The target is holo-[acyl-carrier-protein] synthase from Candidatus Ornithospirochaeta.

Target sequence: MIHGIGVDVALAPRFEEMEESLLEKMFTEKEIINAPSSRQSEYFASRFAAKEAFAKALGTGIRGFSLLDITIEENEAGKPYFALSGRAADAAAGLKLNLSISHDGGICIAMVTAEYEK

Starting nanobody, numbered sequentially along the chain: QVQLVESGGGSVQAGGSLRLSCAASGSTDLIYYMGWFRQAPGKEREGVAALNTLFGSTYYADSVKGRFTVSLDNAKNTVYLQMNSLKPEDTALYYCAALEWFSTKGLLPESYDYWGQGTQVTVSA

All structures and effects on binding here are computed, reflecting how a prediction model judges the interface, and none is measured.

## Round 1

Problem. The binder changes S to T at position 103 and Y to F at position 112, both in CDR3. S103 hydrogen-bonds to target E52 and rests against K56, while Y112 has no steady contact. What do these conservative replacements do?

Solution. Predicted affinity falls, and the starting design remains the parent. The variant cannot be placed confidently on the target, so no contacts explain the loss or single out either replacement.

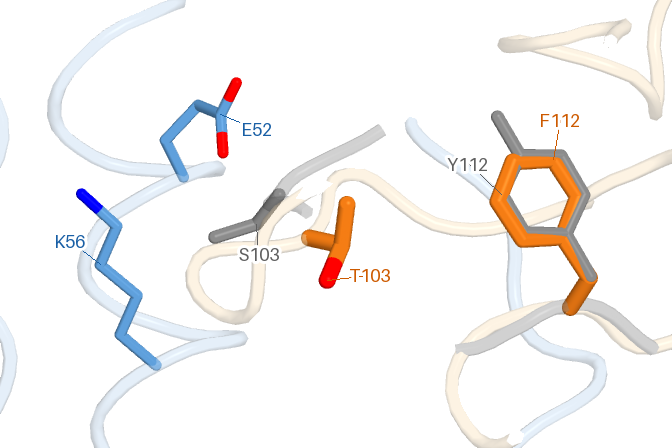
S to T at position 103 and Y to F at position 112, overlaid on the parent's pose, with old side chains gray, new ones orange and target E52 and K56 blue. Only one of the repeated predictions is pictured each time, with dashes for its possible hydrogen bonds; the discussion ignores those that don't recur across predictions.

## Round 2

Problem. CDR3 changes E to V at position 100 and S to P at position 103. E100 only grazes target G64. Can the binder spare the hydrogen bond from S103 to target E52?

Solution. Predicted binding is essentially unchanged, and the parent stays. V100 has no steady partner, while P103 lies against target E52, A55 and K56. The pose shifts: binder Y32 bonds to target E52 and binder W101 reaches target K51 and S66, while binder Y32 and F102 lose some packing. The gains and losses may cancel.

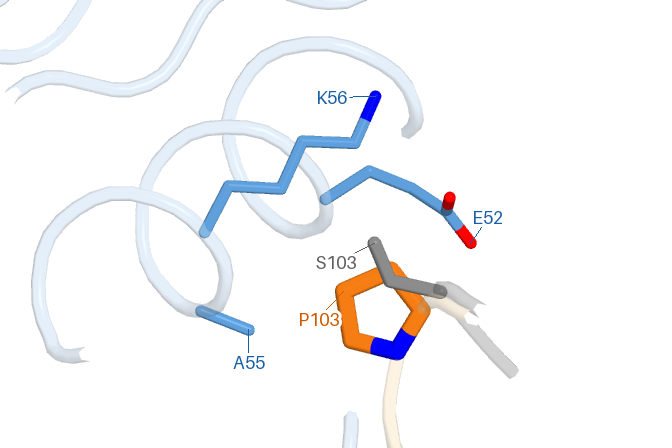
S to P at position 103, with target E52, A55 and K56.

## Round 3

Problem. CDR2 changes L to I at position 54 and S to W at position 57. L54 sits against the target's helical K25 and M26, and S57 brushes target R14. How does the pair fare?

Solution. Predicted binding is reduced, and the parent is kept. No reliable pose emerges. Isoleucine's branching near the backbone or tryptophan's bulk could disturb the fit, but their effects cannot be separated.

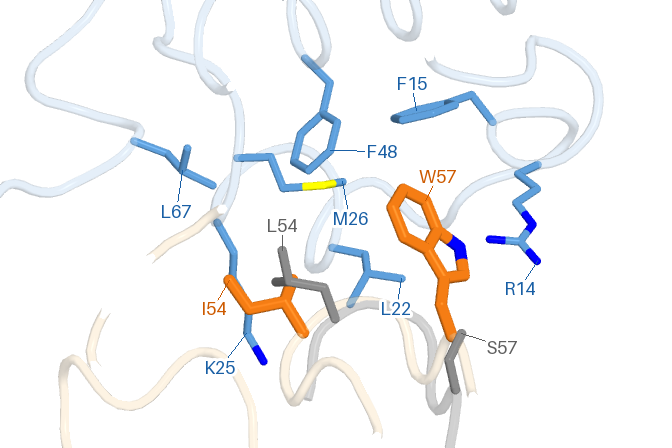
L to I at position 54 and S to W at position 57, with target R14, F15, L22, K25, M26, F48 and L67.

## Round 4

Problem. The replacement is N to F at position 52, in CDR2, where the asparagine makes no lasting target contact. What does an aromatic ring do here?

Solution. Predicted affinity rises, and this variant becomes the parent. Binder F52 now meets F48 on a target helix. The ring probably reaches and buries a nonpolar surface that the short, polar asparagine leaves uncovered.

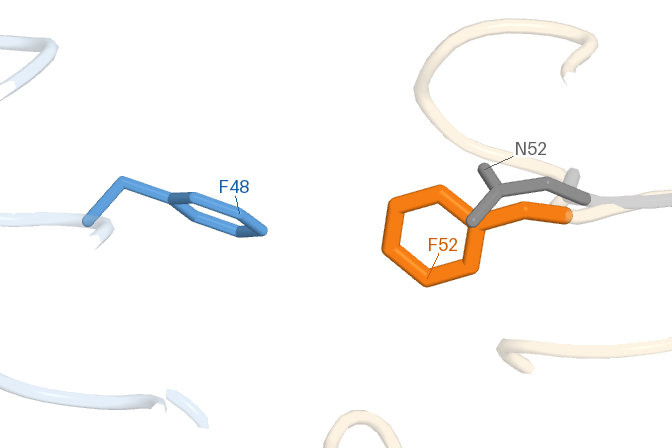
N to F at position 52, with target F48.

## Round 5

Problem. The binder changes F to L at position 55 in CDR2 and S to V at position 103. F55 covers target R14, F15, M18, M26 and F48, while S103 now only skims target E52, A55 and K56. Which way does the prediction move?

Solution. Predicted binding is improved, and both replacements join the parent. L55 keeps target F15, M18 and M26, V103 leans on target K56, and binder L30 leaves target S66. Leucine may fit more easily beside binder F52, or valine may suit the lysine's hydrocarbon stem, but neither can be credited alone.

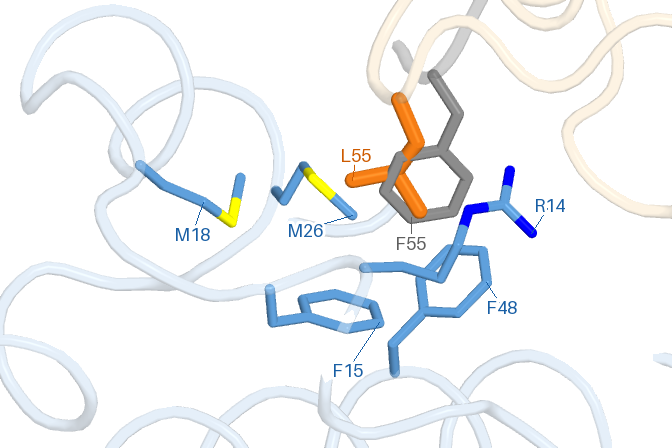
F to L at position 55, with target R14, F15, M18, M26 and F48.

## Round 6

Problem. Binder S57 now hydrogen-bonds to target R14. What follows from S to T at position 57?

Solution. Predicted affinity holds about level, so the parent keeps serine. Threonine makes the same bond to target R14, and its extra methyl group appears to add little.

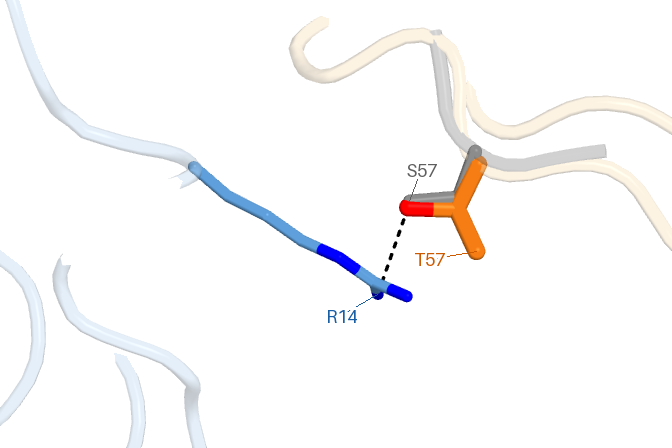
S to T at position 57, with target R14.

## Round 7

Problem. In CDR1, binder Y32 lies against target L67. What is the effect of Y to E at position 32?

Solution. Predicted affinity falls steeply, and tyrosine stays. The variant has no dependable pose to inspect, but a charged carboxylate is plausibly a poor substitute for a ring against a leucine.

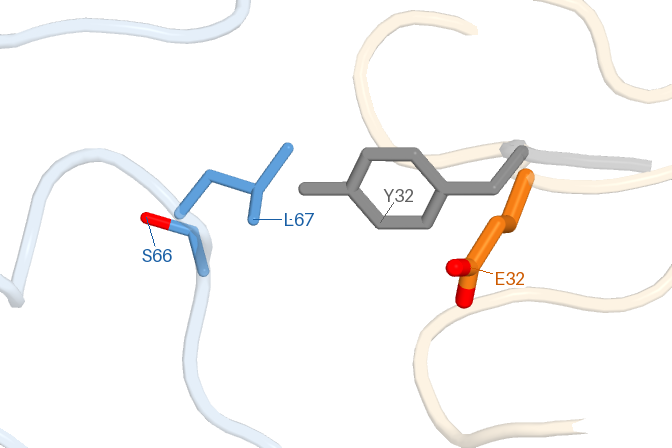
Y to E at position 32, overlaid on the parent's pose, with target S66 and L67.

## Round 8

Problem. CDR3 changes F to R at position 102. The phenylalanine nestles among target A55, F65, S66 and L67, near the acidic E52. How does a positive charge fare?

Solution. Predicted binding is greatly reduced, and the parent stands. R102 forms a salt bridge with target E52 and a backbone hydrogen bond with F65, and still touches F65 and L67. However, the pose shifts. Despite new contacts for binder Y32 and W101, L55 loses target F15 and M18, and S57 loses target R14. The salt bridge probably cannot repay the lost ring and the loosened CDR2.

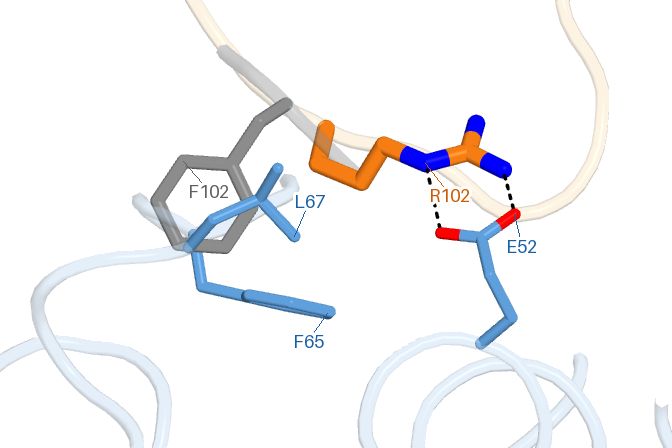
F to R at position 102, with the parent overlaid on the new pose beside target E52, F65 and L67.

## Round 9

Problem. In CDR3, binder L99 makes only glancing contact with target R63. Does L to M at position 99 matter?

Solution. Predicted binding is about unchanged, and leucine is retained. Methionine touches target R63 just as lightly, which may explain the indifference. Binder L30 regains target S66 and binder Y32 bonds to the backbone of target L67, without evident benefit.

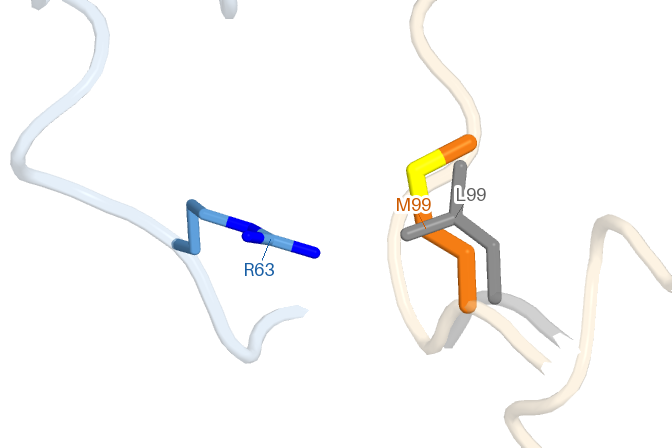
L to M at position 99, with target R63.

## Round 10

Problem. The binder changes L to E at position 99 and E to Y at position 100. Both old residues graze R63 in a target loop. What comes of moving the acid and adding a ring?

Solution. Predicted affinity falls, so neither replacement is kept. Neither new residue holds a target contact. Binder Y32 gains contacts with target S66 and L67, but binder W101 and F102 both lose target A55, and W101 also loses target R63. The pair may unsettle these neighbouring aromatics.

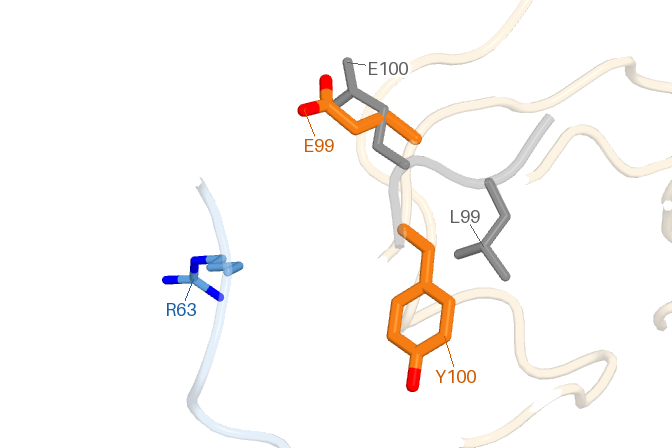
L to E at position 99 and E to Y at position 100, with target R63.

## Round 11

Problem. Binder F52 rests on target F48. With F to L at position 52, does another hydrophobic side chain serve as well?

Solution. Predicted binding is sharply reduced, and phenylalanine stays. Leucine, like the original asparagine, finds no steady contact. Hydrophobicity alone seems insufficient without the ring's reach and flat face.

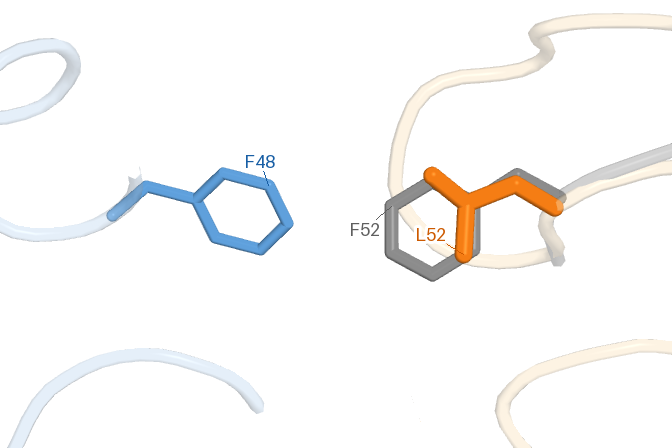
F to L at position 52, with target F48.

## Round 12

Problem. The replacements are S to G at position 57 and L to I at position 99. S57 bonds to target R14, and L99 brushes target R63. What is the result?

Solution. Predicted affinity falls a long way, leaving the parent in place. G57 has no steady contact, while I99 still brushes target R63. The missing hydroxyl or a more flexible CDR2 could be responsible, though isoleucine may also strain CDR3.

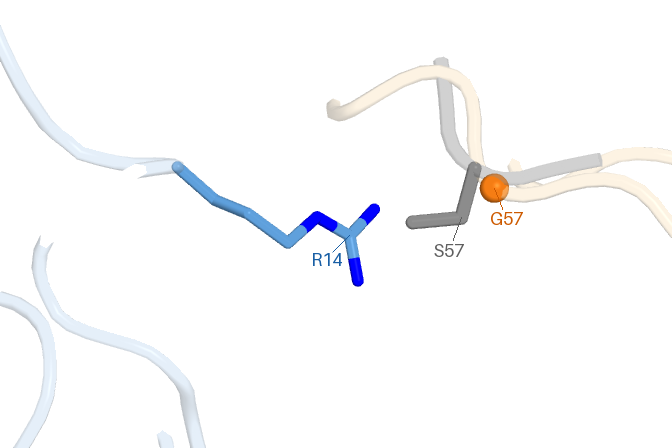
S to G at position 57, with target R14.

## Round 13

Problem. CDR3 changes K to L at position 105 and G to P at position 106. K105 scarcely reaches target T60, and G106 has no stable contact. What happens when such peripheral residues change?

Solution. Predicted affinity rises greatly, and this variant becomes the parent. Neither new residue steadily touches the target, but the pose shifts. In CDR1, D29 gains a backbone hydrogen bond with target K25, and Y32 bonds to the backbones of target K25 and L67. Binder S57 loses target R14, and binder W101 loses target A55 and R63. The benefit is probably indirect: proline may stiffen the loop, or removing the lysine may ease the approach to a target surface bearing several positive charges.

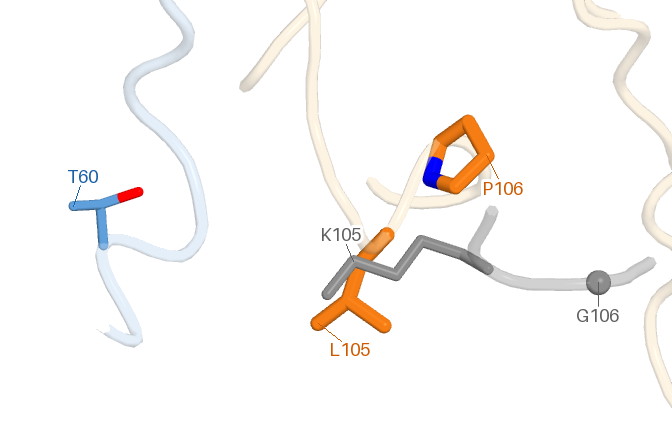
K to L at position 105 and G to P at position 106, with target T60.

## Round 14

Problem. The binder changes D to W at position 29 and F to V at position 52. D29 has its backbone bond with target K25, and F52 contacts target F48. How does adding one ring while removing another turn out?

Solution. Predicted binding is much reduced, and both replacements are dropped. The model finds no convincing pose. Valine is probably too short to reach target F48, in line with round 11, although the tryptophan may contribute to the loss.

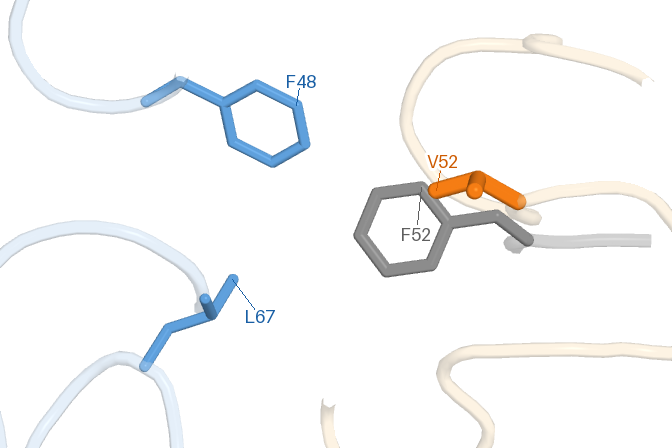
F to V at position 52, with target F48 and L67.

## Round 15

Problem. Two starting residues return: L to F at position 55 and P to G at position 106. L55 has a backbone hydrogen bond with target R14 and lies against F15, M26 and F48, while P106 has no steady partner. What does the reversal do?

Solution. Predicted affinity falls heavily, and the parent is retained. F55 spreads over target R14, F15, M18, M26 and F48, and G106 makes no steady contact. The pose shifts, rearranging CDR3 contacts and breaking the bonds from binder D29 to target K25 and from binder Y32 to target L67. A looser CDR3 or a bulkier CDR2 may pull CDR1 out of place, so wider contact at one position need not help the whole interface.

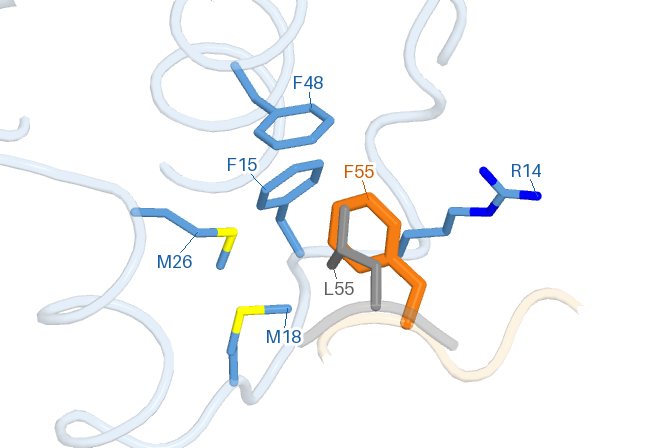
L to F at position 55, with target R14, F15, M18, M26 and F48.

## Round 16

Problem. The replacement is F to H at position 52. How does a polar ring compare with the phenyl ring that sits against target F48?

Solution. Predicted binding is strongly reduced, so the parent keeps F52. Histidine hydrogen-bonds to target E52 instead of covering F48. As the pose shifts, binder L30 and W101 gain contacts, but binder D29 and Y32 lose their bonds to target K25, and L55 leaves target F15. The polar bond apparently cannot replace the nonpolar ring contact.

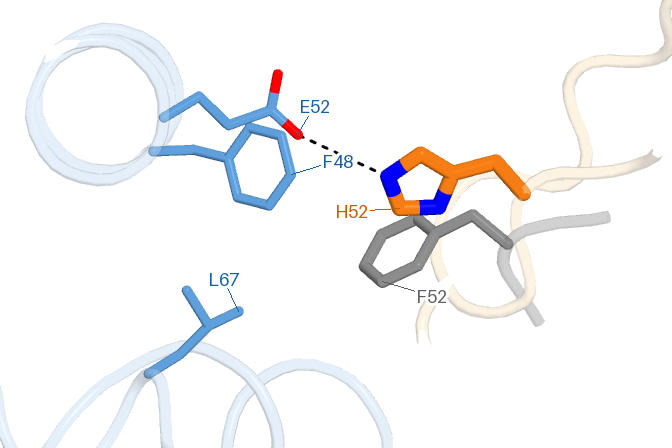
F to H at position 52, with target F48, E52 and L67.

## Round 17

Problem. Binder L54 leans on target K25 and M26. What does L to Y at position 54 bring?

Solution. Predicted binding is more or less unchanged, and the parent stays. Tyrosine keeps both contacts and adds target L22. Binder Y32 gains a bond to target S66, but both CDR1 bonds to target K25 disappear, perhaps offsetting the gains.

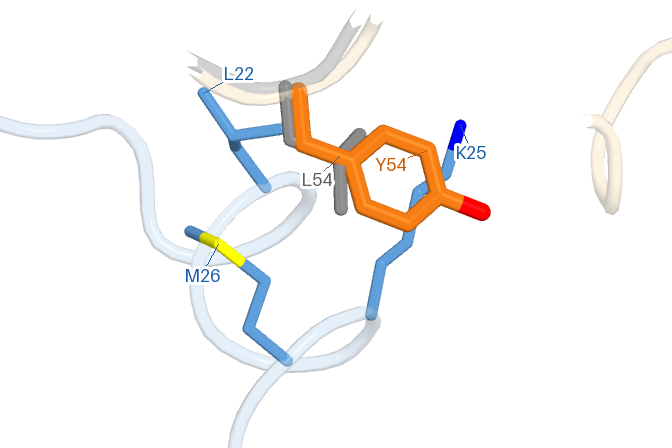
L to Y at position 54, with target L22, K25 and M26.

## Round 18

Problem. CDR2 changes L to F at position 54 and L to T at position 55. L54 touches target K25 and M26, while L55 covers target F15, M26 and F48 and has a backbone bond with R14. How does this combination compare?

Solution. Predicted affinity falls, and neither replacement is adopted. F54 adds target L22, but T55 touches only target R14. The CDR1 hydrogen bonds to target K25 give way to a salt bridge from binder D29, and binder S57 regains target R14. Since a ring at position 54 is tolerated in round 17, the likelier cause is small, polar threonine leaving the hydrophobic patch uncovered.

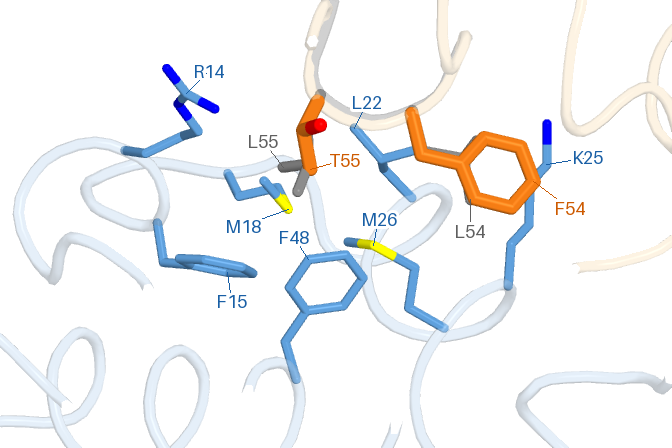
L to F at position 54 and L to T at position 55, with target R14, F15, M18, L22, K25, M26 and F48.

## The resulting design

The best design is the parent from round 13, with predicted binding greatly improved over the start. It carries N to F at position 52, F to L at position 55, S to V at position 103, K to L at position 105 and G to P at position 106, and its interface is modelled with confidence.

Final sequence: QVQLVESGGGSVQAGGSLRLSCAASGSTDLIYYMGWFRQAPGKEREGVAALFTLLGSTYYADSVKGRFTVSLDNAKNTVYLQMNSLKPEDTALYYCAALEWFVTLPLLPESYDYWGQGTQVTVSA

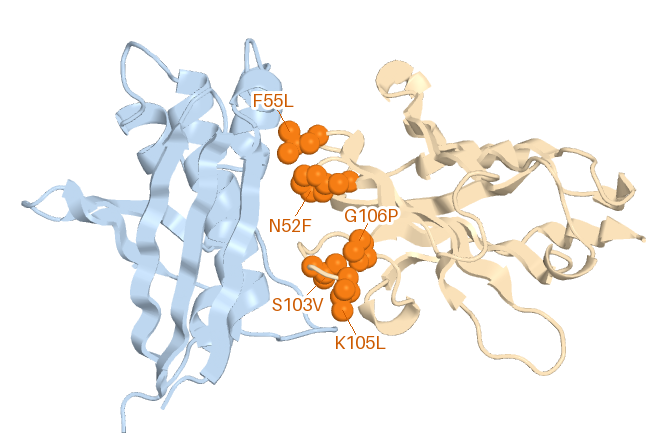
The whole final complex, with the target pale blue, the binder pale orange and side chains that differ from the start as orange spheres.

## What this target wants

The predictions favor a hydrophobic CDR2 against the target's helical F15, M26 and F48. The clearest preference is phenylalanine at binder position 52, where asparagine, leucine and histidine all do worse. Leucine is favored at position 55, though it is only compared in paired replacements. Position 54 accepts leucine or tyrosine, and position 57 serine or threonine.

Along the target stretch from G64 to L67, the predictions favor the binder's aromatic Y32, W101 and F102, supported by hydrogen bonds to the target backbone. W101 is never varied, so its role is inferred from contacts alone. The same holds for binder T104 against target A55 and K56, and for binder E110 and S111 at target I62. Leucine and proline together are favored at binder positions 105 and 106, apparently for their effect on the pose.

The predictions argue against trading the rings at binder positions 32 and 102 for charged side chains, and against making the hydrophobic centre of CDR2 more polar, even when a new salt bridge or hydrogen bond results.